A proline flanked by two asparagines, just ahead of a pair of glutamates, was the most distinctive residue of the binding site. The target was an FeS cluster biogenesis domain-containing protein from bacteria, and the binder was a 125-residue nanobody. All structures and binding changes reported here were computed, and none was measured.

Target sequence: MITLTDAAATYIRALLTKKGDHAEFRLSLKKTGCSGYSYAPNVIAQLNDNDICVETDKGLKIYLDSRYTDYLKGLVIDYRDENTMGLKQKRLVFINPNEESRCGCGESFNIEK

Starting nanobody: QVQLVESGGGSVQAGGSLRLSCAASGNTDSIKVLGWFRQGPGKEREGVASILREYNVAYYTDSVKGRFTISQDNAKNTIYLQMNSLKPEDTAMYFCAGASEYSGFLLKPSAYDYWGRGTQVTVSS

Backbone model:
């Protein structure tokens, strides 16, 4: 199960509305540098055949990259102010019990079985 | 500075129940995660359950899912661990722990900054 705060749900719905009638929210991971990962949220117009649809506690559907579903289960998604590179701005924040560590910037983490 | 004090430990026969409490005091507003850990004889300390205070979201180790429930009362700065259907393998010293930041490993001891002294739980067969 993925938990969304009200702020995150509101923000994601606004993104989907801006994109169009067939837009869906997709979440994957992308590799960074050595062996780190970062969250790869995206709004897509066409569903990927192998994605896993997960309903959230706010009635919003999220599509997960099937490669990472085990690591993305239990995720909390919030939308709040963060200091990124010295700028304070609102962004999606991901809190995940399955992360090993985060880099100093807070954008990358390691996955371990 | 934060202090964590556990209570509610004791002895119980297999199949029984216990409820542990952990009271937090001091600069408790700085604590984002609270959790329960345990250490059995000759074993390393392991995570049992954790709760994200702001979101009221709980995580459990697999061996206690369906039997243990972590909960919180933020007005009293207290978390609880309801332990049902206890087994002899649950025998351990149970520790309360707190963290000021979210880490990726909410069931790993290295993610936690503050620790209580522990309370003993003994489950006889």

Residues were numbered sequentially along each chain, without an antibody numbering scheme. In the starting model, the binder's CDR2 loop placed Glu54, Tyr55, Val57 and Tyr59 against the target, mainly around its strand residues Val76, Asp78, Arg80 and Ile95. From CDR3, Tyr102, Phe105 and Leu106 met the target's stretch from Ile95 to Glu100, which included that proline, Pro97. Each trial was compared with the parent sequence, the best design up to that point.

## Trial 1: E54D/Y59P/S103L

Evaluation of E54D/Y59P/S103L placed its predicted binding below that of the parent sequence, which was retained. The binder's Glu54 had formed a salt bridge with the target's Arg80, and Tyr59 had hydrogen-bonded to the Gly74 backbone while resting on Pro97. Ser103 had no consistent partner. The variant could not be positioned reliably. Aspartate has a shorter reach and proline lacks the ring and hydroxyl, so either may have contributed.

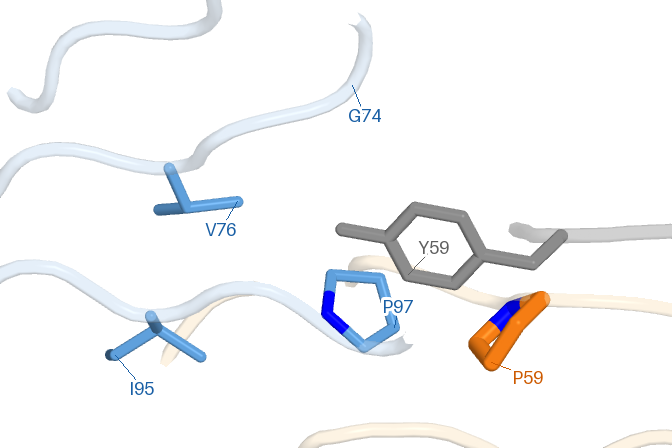
Y59P near target Gly74, Val76, Ile95 and Pro97, with the old side chain gray, the new one orange and target residues blue. These views use one predicted model apiece and draw its polar contacts as dashes; the text follows the consensus of the predictions, so the two can differ.

## Trial 2: Y59W/F105Y

Y59W/F105Y shifted predicted binding unfavorably and was discarded. Both binder positions stayed aromatic, yet no dependable pose emerged. Tryptophan lacks the hydroxyl that probably linked Tyr59 to the target's Gly74, while F105Y added a hydroxyl to a ring that had lain against the target's Glu99 and Glu100. The two effects were not separated.

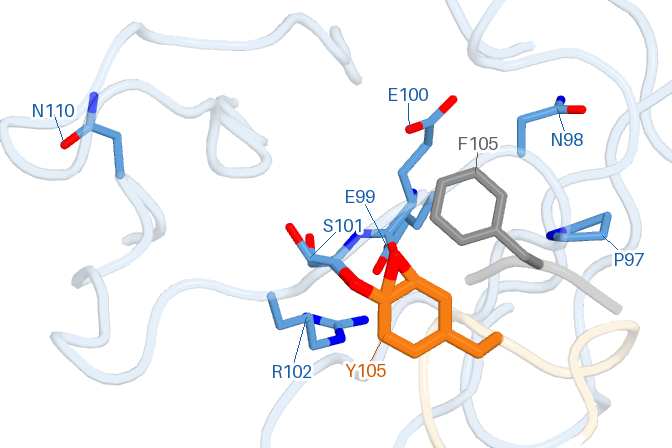
F105Y beside the target loop from Pro97 to Arg102.

## Trial 3: S103H/F105R

With S103H/F105R, binding was predicted to improve, and this variant became the parent sequence. In CDR3, Phe105 had only leaned on the target's two glutamates. Arg105 lay along Glu100, formed a salt bridge with it and made a backbone-to-backbone hydrogen bond with Pro97. His103 brushed Glu99 and Glu100, where serine had made no lasting contact. A positive side chain plausibly suited this acidic loop, although the gain belonged to the pair.

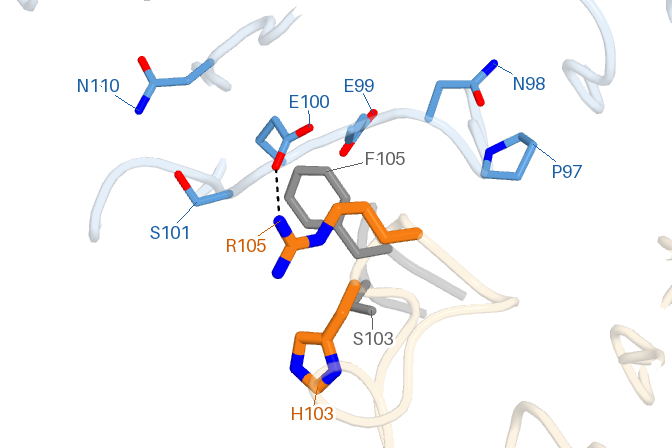
S103H/F105R with target Pro97, Asn98, Glu99 and Glu100.

## Trial 4: Y55R/Y102H/L106M

For Y55R/Y102H/L106M, modelled binding deteriorated sharply, and the swaps were dropped. The binder's Tyr55 had covered the target's Thr5, Val76, Asp78 and Ile95 and hydrogen-bonded to Asp78 and Arg80. Tyr102 had rested on Ile95, and Leu106 on Pro97. The variant's placement was uncertain, perhaps because three contacts with largely nonpolar surface were altered at once.

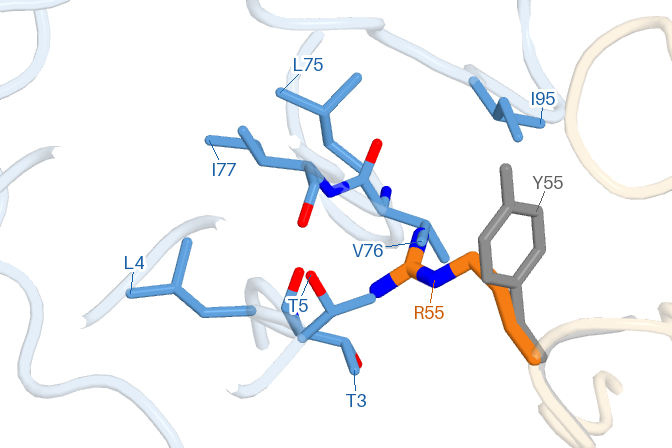
Y55R, laid onto the earlier design's pose, near target Thr3, Thr5, Val76 and Ile95.

## Trial 5: Y55G/L106Y

Y55G/L106Y was expected to make binding much weaker and was not kept. Glycine removed the whole side chain of the binder's Tyr55, and with it the means to cover the target's Val76 and Ile95 or reach Asp78 and Arg80. L106Y put a larger, more polar group where leucine had met Pro97. No reliable complex was obtained, and the missing Tyr55 ring was a plausible but unisolated cause.

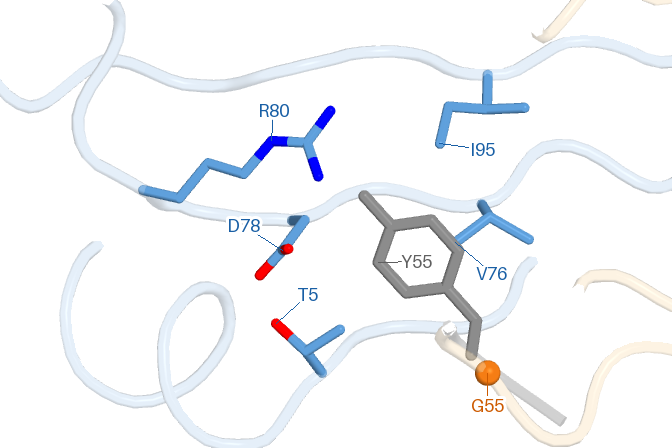
Y55G, laid onto the earlier design's pose, with target Thr5, Val76, Asp78, Arg80 and Ile95.

## Trial 6: Y59T/R105P

The Y59T/R105P variant's predicted affinity sank below that of the parent sequence, which stood. Its binding geometry was unresolved. Threonine was probably too short to reproduce the contacts of the binder's Tyr59 with target Gly74 and Pro97. Proline has neither a charge for Glu100 nor a backbone NH to donate, so it was also an unlikely substitute for Arg105.

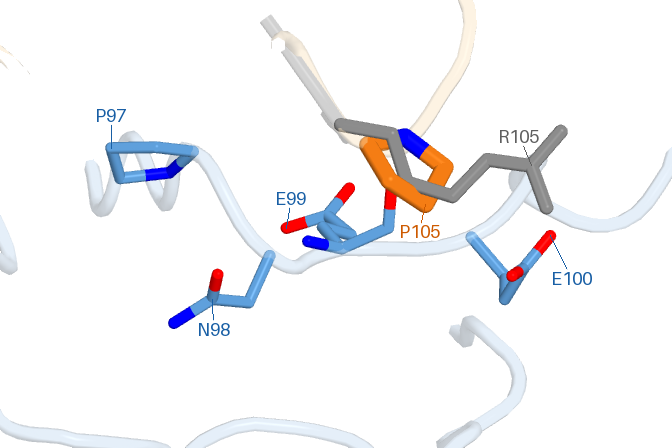
R105P with target Pro97, Asn98, Glu99 and Glu100.

## Trial 7: Y102F/G104Y

Evaluation of Y102F/G104Y put predicted binding far below the parent sequence, and the pair was rejected. Y102F removed only a hydroxyl from the binder ring that met the target's Ile95. G104Y was more drastic, adding a ring where glycine had skimmed the target's Asn96, Pro97 and Glu99. Crowding or an altered CDR3 backbone might explain the loss, but no trustworthy pose was available to show it.

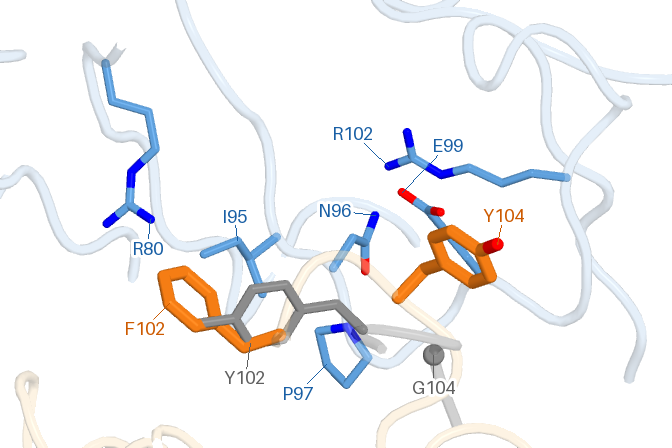
Y102F/G104Y with target Arg80, Ile95, Asn96, Pro97 and Glu99.

## Trial 8: L52V/Y102R

L52V/Y102R produced a large unfavorable shift in computed binding and was set aside. The binder's Leu52 had lightly contacted the target's Val76 and Ile95, and Tyr102 had lain on Ile95. The variant found no convincing position. It shortened one nonpolar side chain and introduced a positive charge near the target's Arg80, either of which could have hurt.

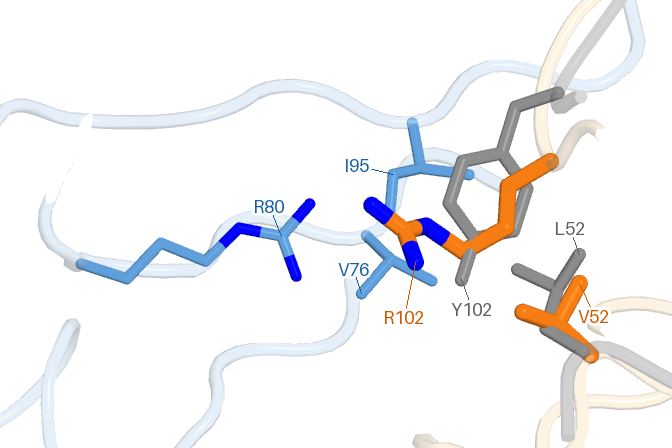
L52V/Y102R with target Val76, Arg80 and Ile95.

## Trial 9: Y55R/Y59L

With Y55R/Y59L, binding was predicted to be severely compromised, so the parent sequence remained. Both CDR2 tyrosines were lost, and the complex could not be modelled with confidence. Arginine at binder position 55 might in principle pair with the target's Asp78, but it would also approach Arg80 and replace a ring that had covered Val76 and Ile95. Leucine at 59 had no side-chain donor for the Gly74 backbone.

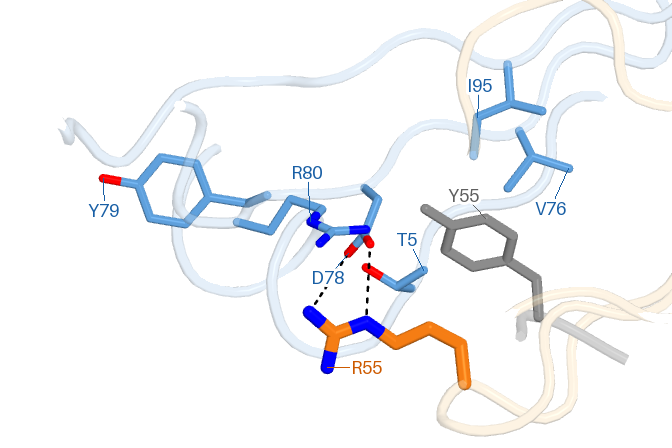
Y55R with target Thr5, Val76, Asp78, Arg80 and Ile95.

## Trial 10: E54N/Y55T

For E54N/Y55T, predicted binding deteriorated greatly, and neither swap was carried forward. Asparagine removed the like-charge approach of the binder's Glu54 to the target's Asp78, but also the charge that had paired with Arg80. Threonine kept a hydroxyl at 55 without the reach or breadth of tyrosine. No well-defined pose resulted, and any relief of repulsion was apparently outweighed.

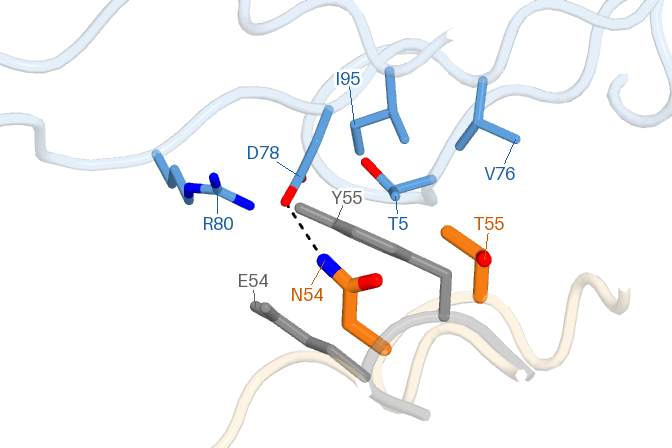
E54N/Y55T with target Thr5, Val76, Asp78, Arg80 and Ile95.

## Trial 11: H103G

H103G was expected to make binding neither appreciably stronger nor weaker, and histidine was retained. The slight contacts of binder position 103 with the target's Glu99 and Glu100 disappeared, as did the salt bridge from Arg105 to Glu100. This suggested that the histidine side chain contributed little, which pointed to F105R as the likelier source of the gain in trial 3. It also cautioned against crediting that salt bridge alone.

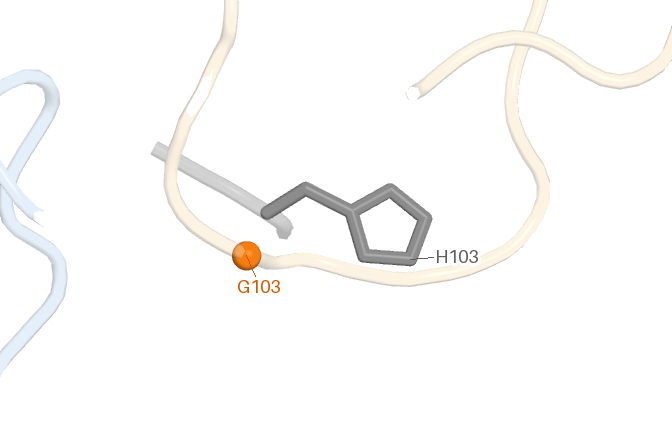
H103G, with no target residue close enough to be drawn.

## Trial 12: Y59L/Y102L/G104M

The Y59L/Y102L/G104M variant's predicted affinity fell far below that of the parent sequence, which was kept. Leucines replaced the binder rings that had met the target's Gly74, Pro97 and Ile95, and methionine added bulk where Gly104 had passed close to Asn96, Pro97 and Glu99. The pose was indeterminate. Nonpolar character alone appeared insufficient across these positions.

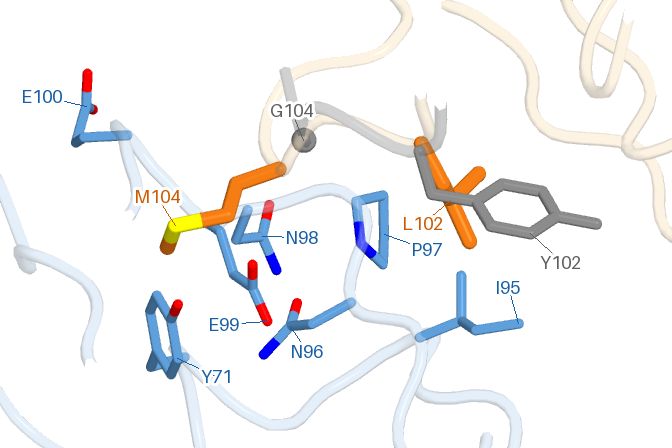
Y102L/G104M, laid onto the earlier design's pose, beside the target stretch from Ile95 to Glu100.

## Trial 13: L106F

Evaluation of L106F placed its predicted binding above the parent sequence, and the swap was adopted. The binder's Leu106 had contacted only the target's Pro97, whereas Phe106 spread over Ile95, Asn96 and Pro97. Aromatic rings commonly stack well against proline, and the broader contact probably explained the gain. As a lone swap, L106F could be credited directly.

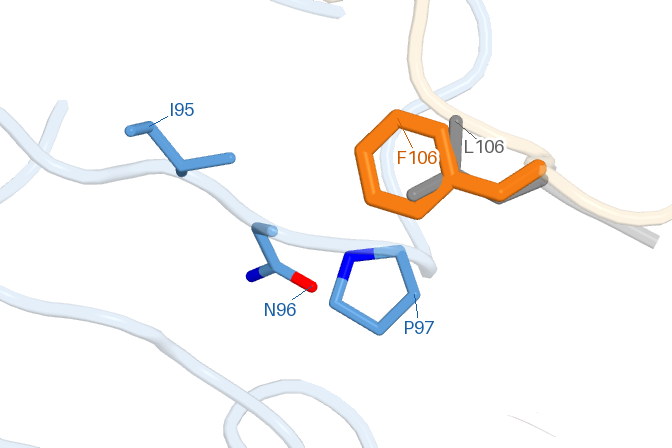
L106F with target Ile95, Asn96 and Pro97.

## Trial 14: T28I/S100V/A111N

T28I/S100V/A111N shifted modelled binding favorably and became the parent sequence. None of these binder positions, 28 in CDR1 or 100 and 111 in CDR3, held a persistent target contact before or after. The contacts therefore did not explain the gain, although an indirect effect on loop shape was possible.

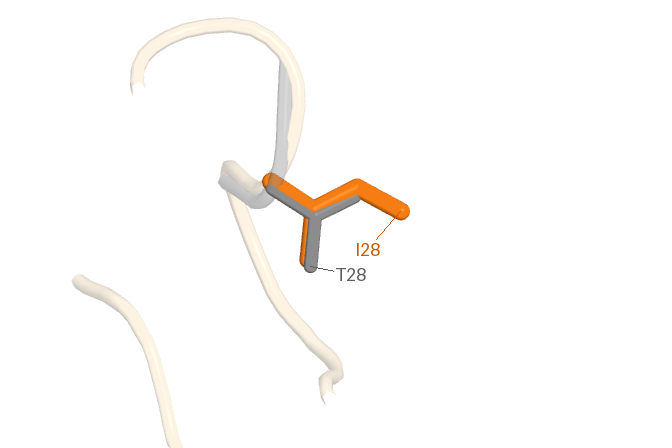
T28I, with no target residue near enough to be drawn.

## Trial 15: G104D/R105N

With G104D/R105N, binding was predicted to be greatly compromised, and the variant was dropped. In the current parent sequence, Arg105 had formed salt bridges with the target's Glu100 and Glu112 and a backbone hydrogen bond with Glu99. The swaps removed that positive charge and put a negative one at binder position 104, near Glu99. No credible pose was found. Repulsion from the acidic loop and the loss of glycine's compactness were both plausible causes.

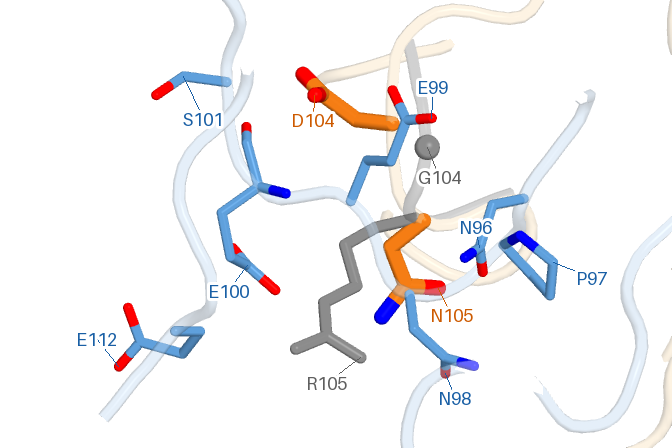
G104D/R105N with the target loop from Asn96 to Ser101, and Glu112.

## Trial 16: Y55Q/Y102T

For Y55Q/Y102T, computed binding deteriorated, and both tyrosines were kept. The binder's Gln55 still met the target's Thr5, Val76 and Ile95 and hydrogen-bonded to Asp78, but no longer lay against that aspartate. Thr102 still touched Ile95. The binder's Leu52 settled onto Val76 and Ile95, and His103 onto the target's Arg102. These additions did not compensate, perhaps because the smaller side chains covered the surface less well than the rings.

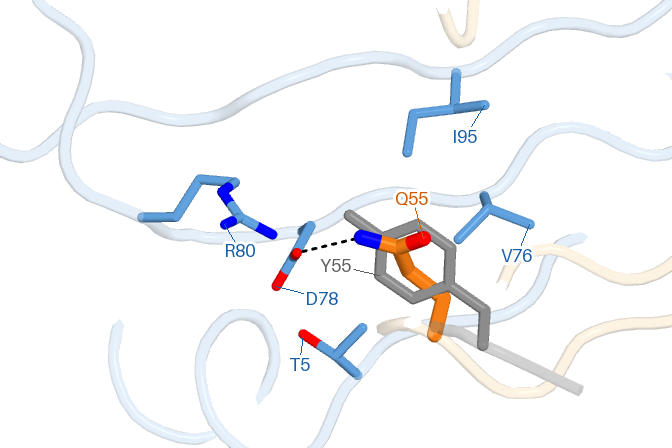
Y55Q with target Thr5, Val76, Asp78, Arg80 and Ile95.

## Trial 17: I28T/H103K

I28T/H103K was expected to leave binding about as strong as before, and the parent sequence was unchanged. Binder position 28 lacked a stable contact with either residue, and the reversion hinted that Ile28 had not driven the gain in trial 14. Lys103 only grazed the target's Glu99, where histidine had grazed Glu100 as well. The added charge formed no salt bridge, consistent with a peripheral position.

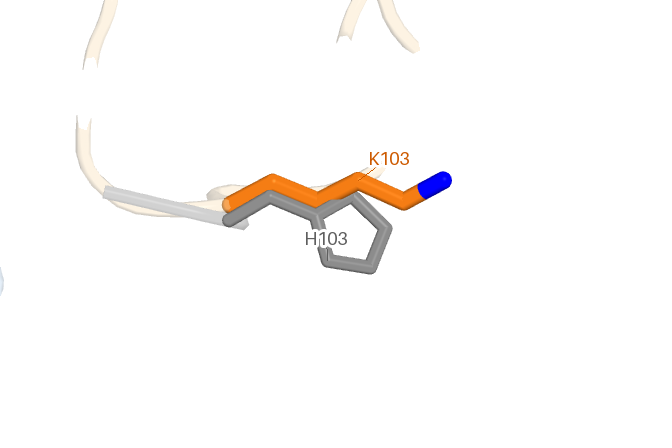
H103K, with no target residue within drawing range.

## Trial 18: D29S/R53V/K108R

The D29S/R53V/K108R variant's predicted affinity rose above that of the parent sequence, and all three swaps were kept. Binder positions 29 and 53 had no regular target partner before or after. In CDR3, Lys108 had formed a salt bridge with the target's Glu100, and Arg108 preserved it. Arginine's broader charged group may have suited the carboxylate, but the contacts did not account for the gain or assign it to one swap.

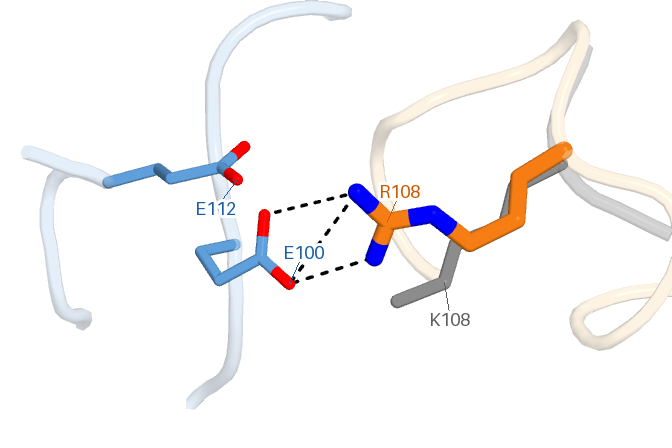
K108R with target Glu100 and Glu112.

## The resulting design

The overall best design came from trial 18 and carried T28I/D29S/R53V/S100V/S103H/F105R/L106F/K108R/A111N. It was predicted to bind far better than the starting nanobody, although its modelled interface was only moderately confident.

Final nanobody: QVQLVESGGGSVQAGGSLRLSCAASGNISSIKVLGWFRQGPGKEREGVASILVEYNVAYYTDSVKGRFTISQDNAKNTIYLQMNSLKPEDTAMYFCAGAVEYHGRFLRPSNYDYWGRGTQVTVSS

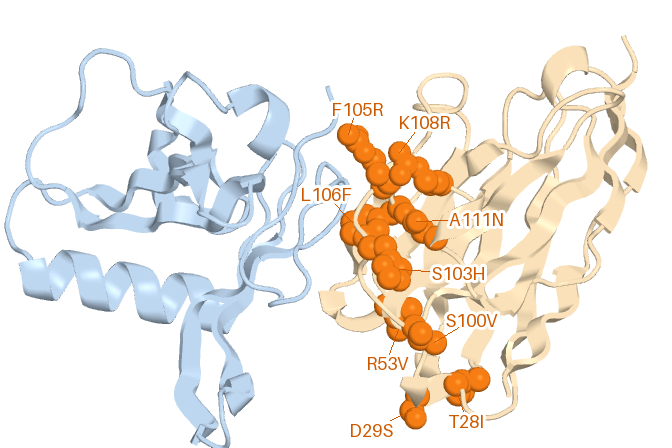
The whole final complex, with the target pale blue, the binder pale orange and side chains that differ from the start as orange spheres.

## What the predictions favored

Against the target's strands, the predictions favored the original CDR2 side chains. Tyr55 supplied a broad ring over Thr5, Val76 and Ile95, with hydrogen bonds to Asp78 and Arg80. Glu54 paired with Arg80, and Tyr59 bridged the Gly74 backbone and Pro97. Val57, never varied, gave a small nonpolar contact with Thr3 and Val76.

In CDR3, they favored Tyr102 on the target's Ile95 and phenylalanine at 106 across Ile95, Asn96 and Pro97, the latter being the only gain traced to a single swap. The acidic loop was best matched by arginines at 105 and 108, both paired with Glu100, with Arg105 also bonded to the Pro97 backbone. Position 103 tolerated histidine, glycine or lysine.

The changes to avoid were replacing the tyrosines at 55, 59 or 102, altering Glu54, adding a side chain at Gly104 and removing Arg105. Each was tested only alongside other swaps, so these cautions described predicted losses for combinations and left the cost at any one position uncertain.